How does an antibody grip a surface that is greasy and polar at once? This site, on a toxin from Macrococcus, mixes leucine and phenylalanine with charged side chains and strand backbone, so a binder must cover the former while offering partners to the latter. All the structures and binding effects described here are computed, and however reasonable they seem, none is measured.

Target: MPYGLSGLYLGNPNVILIKKKLPYKKSVEVLSEEIGHYFTSAGDITDYKKNAKQEAQARRKGYELIVNFDSLIEAWKFGIHNLYGMAEYFEVSQDFIMKSIDHLKQKYGLVVMHNNYRILLDPLNITQFHEVY

Starting antibody: VH: EVQLQESGPSLVKPSQTLSLTCSVTGDSITSGYWSWIRKFPGNKLEYMGYIHSDGFTYYHPSLKSRISITRDTSKNQHYLQLSSVTTEDTATYYCANQDFDYWGEGTLVTVSA VL: DIVLTQSPATLSVTPGDSVSLSCRASQSVNKFLHWYQQKSHESPRLLIKYASQSASGIPSRFSGSGSGTDFTLSINSVETEDFGMYFCQQKDLLPYTFGGGTKLEIK

Here is the predicted structure of the unmutated complex.
Amino acid sequence: MPYGLSGLYLGNPNVILIKKKLPYKKSVEVLSEEIGHYFTSAGDITDYKKNAKQEAQARRKGYELIVNFDSLIEAWKFGIHNLYGMAEYFEVSQDFIMKSIDHLKQKYGLVVMHNNYRILLDPLNITQFHEVY
Amino acid sequence: EVQLQESGPSLVKPSQTLSLTCSVTGDSITSGYWSWIRKFPGNKLEYMGYIHSDGFTYYHPSLKSRISITRDTSKNQHYLQLSSVTTEDTATYYCANQDFDYWGEGTLVTVSA
Amino acid sequence: DIVLTQSPATLSVTPGDSVSLSCRASQSVNKFLHWYQQKSHESPRLLIKYASQSASGIPSRFSGSGSGTDFTLSINSVETEDFGMYFCQQKDLLPYTFGGGTKLEIK
């Protein structure tokens, strides 16, 4: 891969290049990031100064594709309450999970109400807070 | 290992307030959420409510006007108060952790004149 | 509230028999159905979580199955220590609810 990158999104023709020998979990992470680029930009990563802002936006979008409030609630309901279990459930690295939760904290704050669930983001804990009729 | 123990009076008069303590060892009550459950004569179990790690509470709708769950994090205890009791509140009261894999021993509370 | 109906109310068996206990929910609870054992003068003991997962330290003769509205707890080769009450519980929607129980007793 050029420039030591694990993946590269090409805006024309909309192609994602992934390093051939990446472990599966890393491939999932790289693909989610490159899909984030598709939704946020079409530029090459090689225009580095302009792309630093685009890369940050793409990374944040990629985190939310995998780790979002709906998928966190689903994992939590199945008793997946620790970092190791989250990494196995989402099929990503523990580092990816931590960064994804940090992103959600920065964007939404420490307590979020979503779909009848109360989500504490530091440390992560999720519970239903009222009846659903 | 997590251990829970209920304590409080075993006899309460009608119209008074039932007050129970759950003492927790082996875990912090600032982690997860902590529940109260009661078992009536005849083996009917009722989920009463919880207190979350940050102090937020949920109460069963049928009890909402009479129930209060509070905590003292320095003592690692949480408390159940049920006001205006009747003989229908006679039950064994349990506290449990969020996954319900640890329960207290239970305490029988009889409401009788 | 989600009603859980357990059947039979009482099951009389000889040690060594294999049995199945039923729990039926009034609406789908997906896999969020748990099973407890309660012996006389003891607190409930979690046996099976999420319909089919064994809780920590539970003998392999206990197994669970089902999803949605129909759930089964199976005990393969009942032992004398297994006699007592068995409850199902749903944790899909608040308020969480319990079944009325099945009493497992010696024939």
């Amino acid at each position: 891969m050029p420039y030591g990158l694990s993946g590269l999104y090409l805006g024309n023709p909309n192609v994602i290049l992934i390093k051939k020998k990446l472990p599966y979990k890393k491939s999932v992470e790289v693909l989610s990031e490159e899909i984030g680029h598709y939704f946020t930009s079409a530029g090459d990563i090689t225009d580095y100064k302009k792309n630093a802002k685009q890369e940050a936006q793409a990374r944040r979008k990629g985190y939310e594709l995998i780790v979002n409030f709906d998928s966190l609630i689903e994992a939590w309901k199945f008793g997946i309450h620790n970092l190791y279990g989250m990494a196995e459930y989402f099929e990503v690295s523990q580092d990816f999970i931590m960064k994804s939760i940090d992103h959600l904290k920065q964007k939404y704050g420490l307590v979020v109400m979503h779909n009848n669930y109360r989500i504490l983001l530091d440390p992560l804990n999720i519970t239903q807070f009222h009846e659903v009729y | 290992e997590v251990q829970l123990q209920e304590s409080g009076p075993s006899l309460v008069k009608p119209s008074q307030t039932l007050s129970l303590t759950c003492s927790v060892t082996g875990d912090s009550i600032t982690s997860g959420y902590w529940s109260w459950i009661r078992k009536f004569p005849g083996n009917k179990l009722e989920y009463m409510g919880y207190i979350h790690s940050d102090g937020f509470t949920y109460y069963h709708p049928s009890l909402k006007s009479r129930i209060s769950i509070t905590r003292d994090t320095s003592k690692n205890q949480h408390y159940l108060q049920l006001s205006s009791v009747t003989t229908e509140d006679t039950a064994t009261y349990y506290c449990a952790n969020q996954d319900f894999d640890y329960w207290g021993e239970g305490t029988l509370v009889t409401v009788s004149a | 509230d989600i009603v859980l109906t357990q059947s039979p109310a009482t099951l009389s068996v000889t040690p060594g028999d294999s049995v199945s206990l039923s729990c039926r929910a009034s609406q789908s609870v997906n896999k969020f159905l748990h099973w407890y054992q309660q012996k006389s003068h003891e607190s409930p003991r979690l046996l099976i979580k999420y319909a089919s997962q064994s809780a920590s330290g539970i003998p392999s003769r206990f197994s669970g199955s089902g999803s949605g509205t129909d759930f089964t707890l199976s005990i393969n080769s009942v032992e004398t220590e297994d006699f007592g009450m068995y409850f199902c519980q749903q944790k899909d929607l608040l308020p969480y609810t319990f079944g009325g129980g099945t009493k497992l007793e010696i024939k």

H: and L: mark heavy- and light-chain residues, numbered sequentially along each chain, and unprefixed residues belong to the target. Each trial is compared with the parent, the best design so far.

Q: What does L:Asp92→Trp do?

A: This CDR-L3 aspartate forms a salt bridge with Lys77. The variant is predicted to bind far worse, and no reliable binding mode emerges. A bulky, neutral indole probably cannot replace the lysine's charge partner.

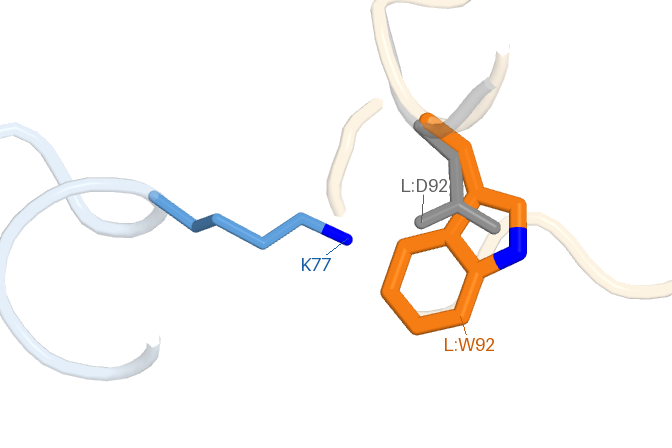
L:Asp92→Trp is laid onto the parent's pose near Lys77, with the old side chain gray, the new one orange and the target blue. Only one of the repeated predictions is pictured each time, with dashes for its possible hydrogen bonds; some don't hold up in repeat predictions, and the text doesn't count them.

Q: How do H:Ser53→Ile and H:Asp54→Arg fare together?

A: In CDR-H2, the serine grazes Leu120, while the aspartate rests against it and pairs with Arg118. Predicted affinity is much lower, and the antibody's placement becomes uncertain. Repulsion between the arginines is plausible, though the substitutions cannot be judged separately.

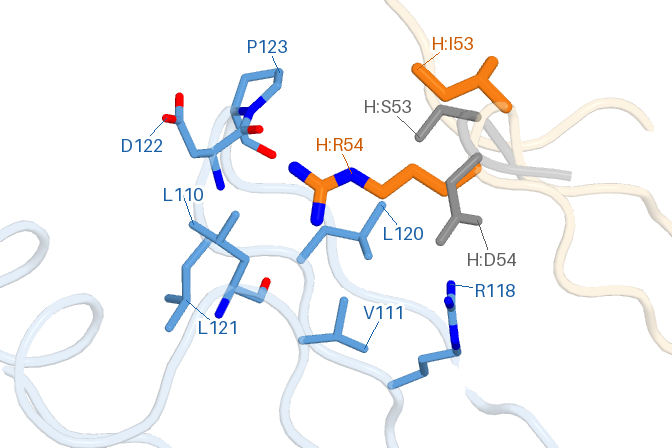
H:Ser53→Ile and H:Asp54→Arg are overlaid on the parent's pose near Arg118 and Leu120.

Q: What about H:Phe56→Tyr?

A: This CDR-H2 ring lies against Arg118 and Phe129. The substitution is predicted to destabilize the complex greatly, leaving no dependable model. The added hydroxyl may lack room or a partner, but the contacts do not settle why so small a change matters.

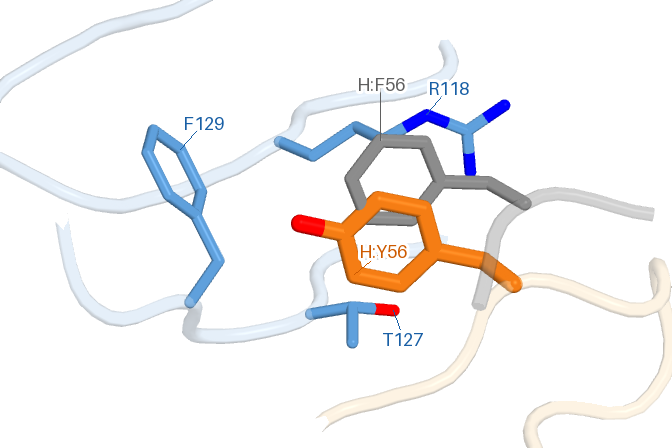
H:Phe56→Tyr is shown with Arg118, Thr127 and Phe129.

Q: What happens with H:His52→Glu?

A: The CDR-H2 histidine hydrogen-bonds to Arg118 and Asn125 and presses on Leu120, Asn125 and Thr127. The variant is predicted to bind worse. Glutamate makes a salt bridge with Arg118, hydrogen-bonds to Asn125 and Thr127, and still meets Leu120. Those bonds may not repay the cost of stripping water from a carboxylate beside a leucine.

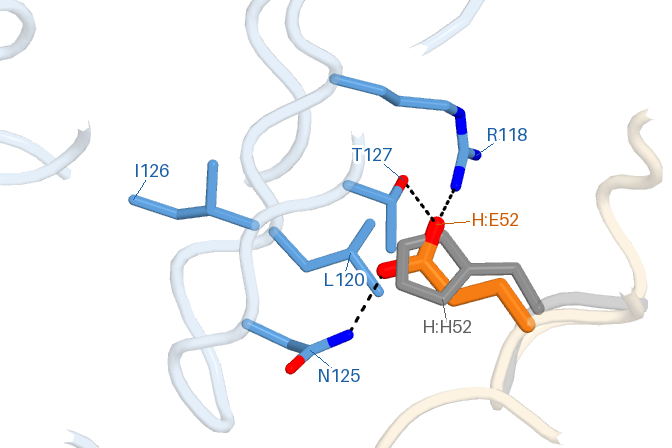
H:His52→Glu is shown with Arg118, Leu120, Asn125 and Thr127.

Q: How does H:Asp54→Leu compare?

A: The aspartate contacts both Arg118 and Leu120. Predicted affinity is far lower, with no convincing docked arrangement. Leucine could suit Leu120 but offers Arg118 no countercharge. Together with the arginine variant, this suggests that the salt bridge matters.

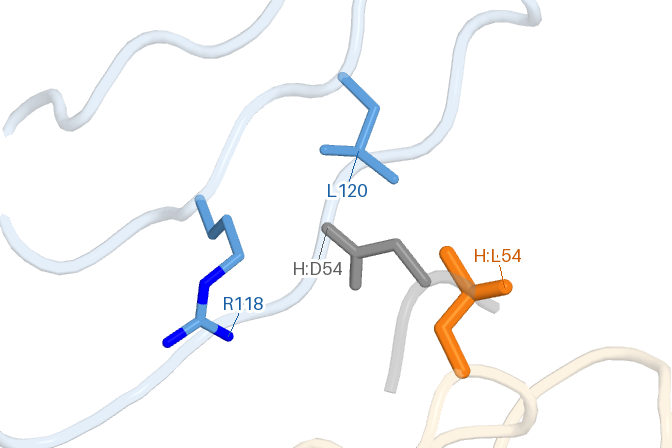
H:Asp54→Leu is shown with Arg118 and Leu120.

Q: What follows from H:Tyr58→Thr?

A: This CDR-H2 tyrosine leans on Glu131 and hydrogen-bonds to it. The variant is predicted to bind much worse and cannot be placed with confidence. Threonine keeps a hydroxyl, but is probably too short to reach Glu131 and may find no substitute partner.

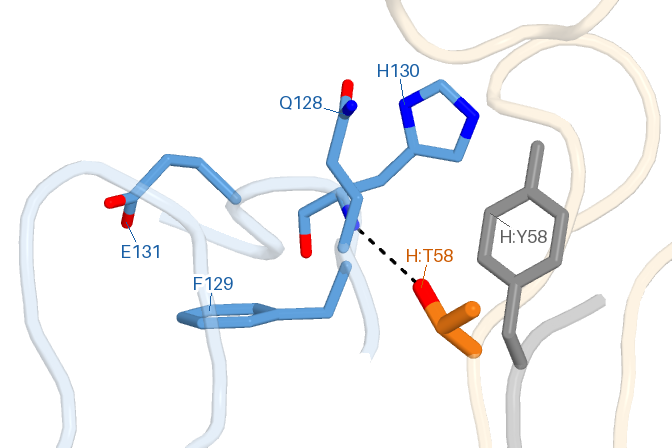
H:Tyr58→Thr is shown beside Gln128 through Glu131.

Q: What is the effect of H:Phe56→Ala with L:Leu94→Tyr?

A: The phenylalanine covers Arg118 and Phe129. The CDR-L3 leucine nestles against Gln128 through Glu131, and its backbone hydrogen-bonds to Gln128. The pair is predicted to destabilize the complex severely, and the binding geometry is unresolved. A gap left by alanine, crowding by tyrosine, or both could be responsible.

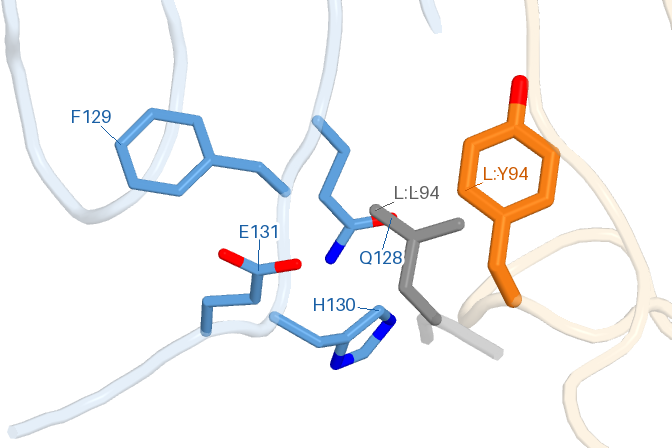
L:Leu94→Tyr, from the paired trial, is shown beside Gln128 through Glu131.

Q: And L:Leu94→Tyr alone?

A: The same leucine contacts along Gln128 through Glu131 are at stake. Predicted affinity is again far lower, without a trustworthy pose. Tyrosine suffices for the loss, perhaps because its long, rigid ring displaces the backbone from Gln128. The alanine's own effect remains unknown.

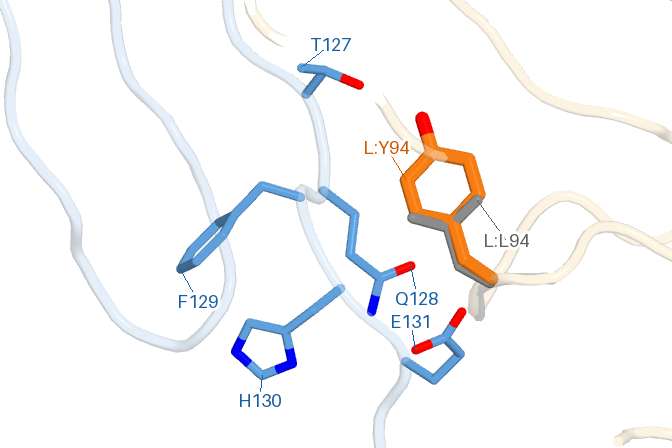
L:Leu94→Tyr is superimposed on the parent's pose beside Thr127 through Glu131.

Q: How do H:Gly32→Asp and H:His52→Ser fare?

A: The CDR-H1 glycine brushes Asn125, and the histidine spans Arg118, Leu120, Asn125 and Thr127. The pair is predicted to bind worse. The aspartate finds no lasting partner, serine only skims Thr127, and the heavy chain loses its contacts with Glu131. Leaving the histidine's patch uncovered is a likely cost, although the aspartate may contribute.

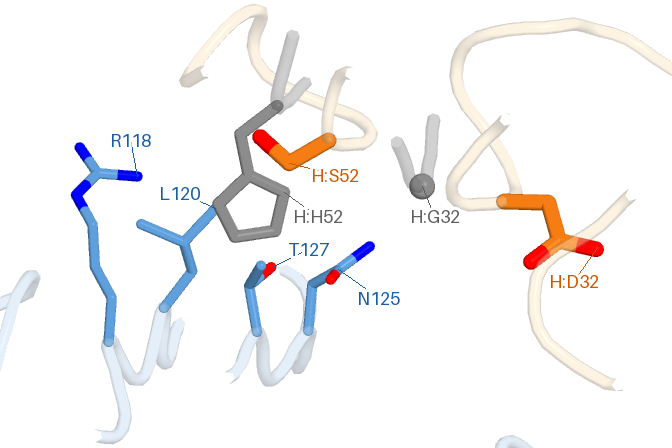
H:Gly32→Asp and H:His52→Ser are shown with Arg118, Leu120, Asn125 and Thr127.

Q: What does H:His52→Phe do?

A: Here the histidine's hydrogen bonds to Arg118 and Asn125 are given up, but a ring remains. The variant is predicted to bind better and becomes the parent. Phenylalanine lies across Arg118, Leu120, Asn125, Ile126 and Thr127. Nearby, the H:Gly32 backbone now bonds to Asn125 and H:Tyr50 to Thr127, while H:Tyr58 loses its bond to Glu131. The patch seems to prefer nonpolar cover, with neighbors serving its polar groups.

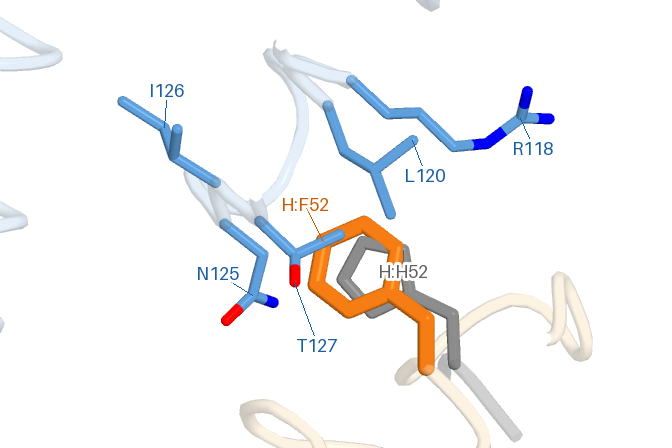
H:His52→Phe is shown with Arg118, Leu120 and Asn125 through Thr127.

Q: What about H:Phe52→Trp with L:Tyr96→Phe?

A: The phenylalanine covers the patch around Leu120, while the CDR-L3 tyrosine just reaches Gln128. Predicted affinity is much lower. Tryptophan touches the same residues, but the H:Gly32 and H:Tyr50 bonds just gained disappear, and L:Phe96 makes no persistent target contact. The larger ring may push its neighbors away, though the missing hydroxyl could also matter.

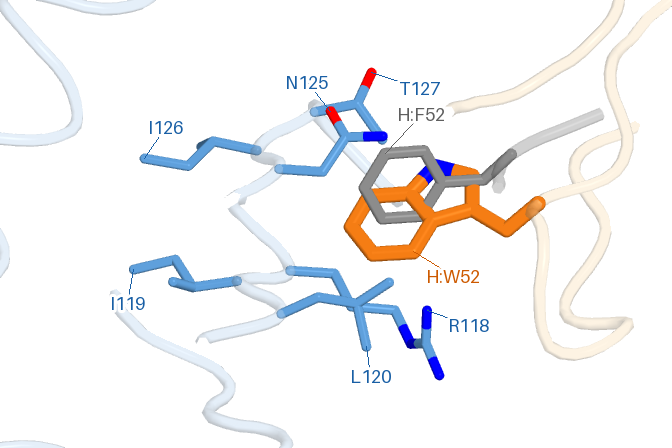
H:Phe52→Trp is shown with Arg118 through Leu120 and Asn125 through Thr127.

Q: What comes of L:Tyr50→Phe with L:Asp92→Asn?

A: The CDR-L2 tyrosine rests on Phe78 and hydrogen-bonds to the backbone of Lys77 through Gly79. The aspartate pairs with Lys77, and its backbone bonds to Gln128. The combination is predicted to destabilize the complex. Phenylalanine sits against Lys77 and Phe78 without the hydroxyl's bonds, and asparagine keeps the Gln128 link but reduces the salt bridge to a hydrogen bond. Either loss could count.

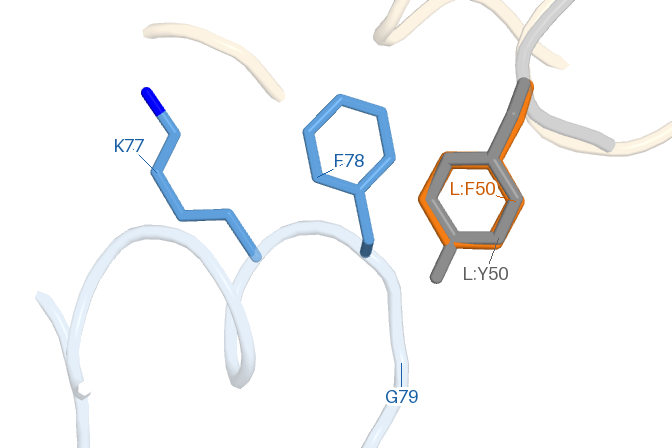
L:Tyr50→Phe is shown with Lys77, Phe78 and Gly79.

Q: How does H:Gln98→His compare?

A: This CDR-H3 glutamine lies against His81. The variant is predicted to bind far worse. The new histidine hardly meets His81, and H:Asp99 loses its hydrogen bond to that residue. A stiff ring may fit less well than flexible glutamine, but these modest contact changes do not explain so large a drop.

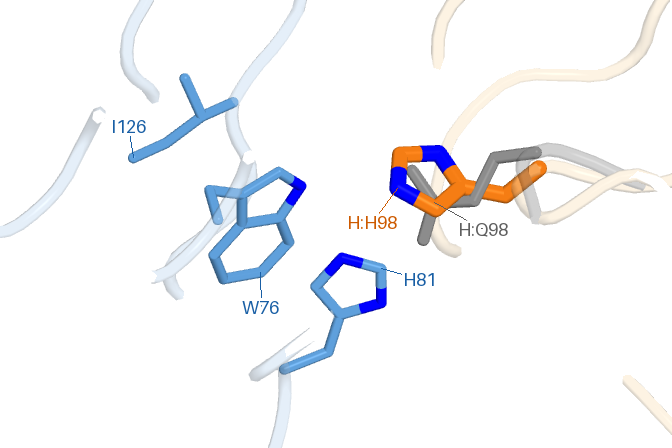
H:Gln98→His is shown with Trp76, His81 and Ile126.

Q: What happens when H:Tyr58→Asp accompanies L:Tyr50→Phe?

A: In this parent, H:Tyr58 only grazes His130, while L:Tyr50 contacts Phe78 and the surrounding backbone. Predicted affinity is higher, and both substitutions are carried forward. The aspartate touches Phe129 and hydrogen-bonds to the side chain and backbone of His130, which also gains contacts with H:Tyr59, H:Pro61 and L:Pro95. L:Phe50 again rests on Lys77 and Phe78.

A carboxylate may organize this loop as threonine could not, although threonine was tried in a different parent. Neither substitution is tested alone, so the credit is uncertain. Still, L:Phe50 is tolerated here, which casts suspicion on L:Asn92 in the earlier pairing.

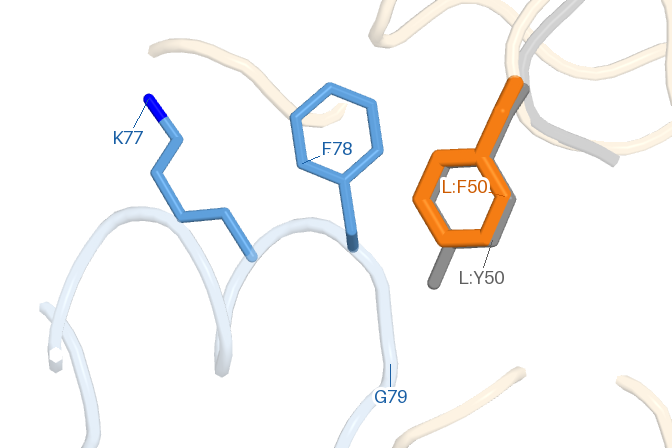
L:Tyr50→Phe, from the trial with H:Tyr58→Asp, is shown with Lys77, Phe78 and Gly79.

Q: What is the effect of H:Tyr33→Asn?

A: This CDR-H1 tyrosine makes only glancing contact with Thr127 in the parent. The substitution is predicted to stabilize the complex and is kept. Asparagine hydrogen-bonds to Thr127, and the H:Gly32 backbone bond to Asn125, lost in the previous trial, returns. A compact amide probably matches this polar spot better than an underused ring.

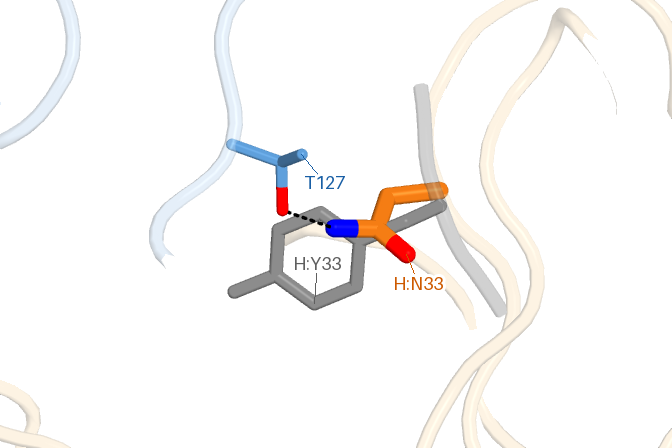
H:Tyr33→Asn is shown with Thr127.

Q: What does H:Phe52→Met do?

A: The ring covers Arg118, Leu120 and Asn125 through Thr127. Predicted affinity is essentially unchanged, so the parent stays. Methionine reaches the same residues, while H:Asn33 switches its bond from Thr127 to Asn125, and H:Gly32 and H:Gln98 lose hydrogen bonds. Nonpolar bulk of about this size seems to matter more than aromaticity.

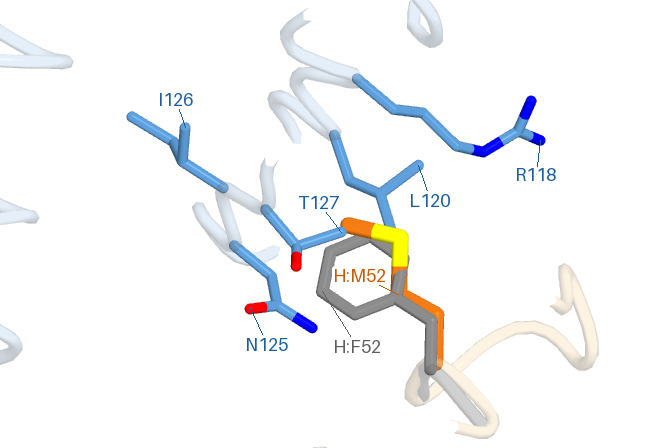
H:Phe52→Met is shown with Arg118, Leu120 and Asn125 through Thr127.

The best design carries H:Tyr33→Asn, H:His52→Phe, H:Tyr58→Asp and L:Tyr50→Phe. Its interface is modelled with confidence, and it is predicted to bind far better than the starting antibody.

Final antibody: VH: EVQLQESGPSLVKPSQTLSLTCSVTGDSITSGNWSWIRKFPGNKLEYMGYIFSDGFTDYHPSLKSRISITRDTSKNQHYLQLSSVTTEDTATYYCANQDFDYWGEGTLVTVSA VL: DIVLTQSPATLSVTPGDSVSLSCRASQSVNKFLHWYQQKSHESPRLLIKFASQSASGIPSRFSGSGSGTDFTLSINSVETEDFGMYFCQQKDLLPYTFGGGTKLEIK

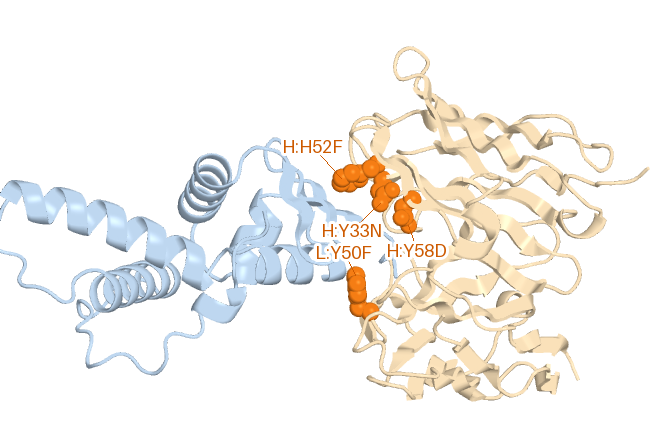
The whole final complex is shown with the target pale blue, the antibody pale orange and the substituted side chains as orange spheres.

Q: What does this target want from a binder?

A: The predictions favor a medium-sized nonpolar side chain, phenylalanine or methionine, at H:52 over the Leu120 patch, flanked by the carboxylates of H:Asp54 for Arg118 and L:Asp92 for Lys77. They favor keeping H:Phe56 against Arg118 and Phe129, L:Leu94 along Gln128 through His130, and H:Gln98 beside His81. Short polar side chains suit the spots where they find partners: H:Asn33 at Thr127 and, probably, H:Asp58 at His130. L:50 can meet Lys77 and Phe78 with a ring that lacks a hydroxyl.

They argue against removing either salt bridge, placing glutamate at H:52, or introducing tyrosine at H:56 or L:94, threonine at H:58 or histidine at H:98. Serine and tryptophan at H:52 also look unfavorable, though each is seen only alongside another substitution.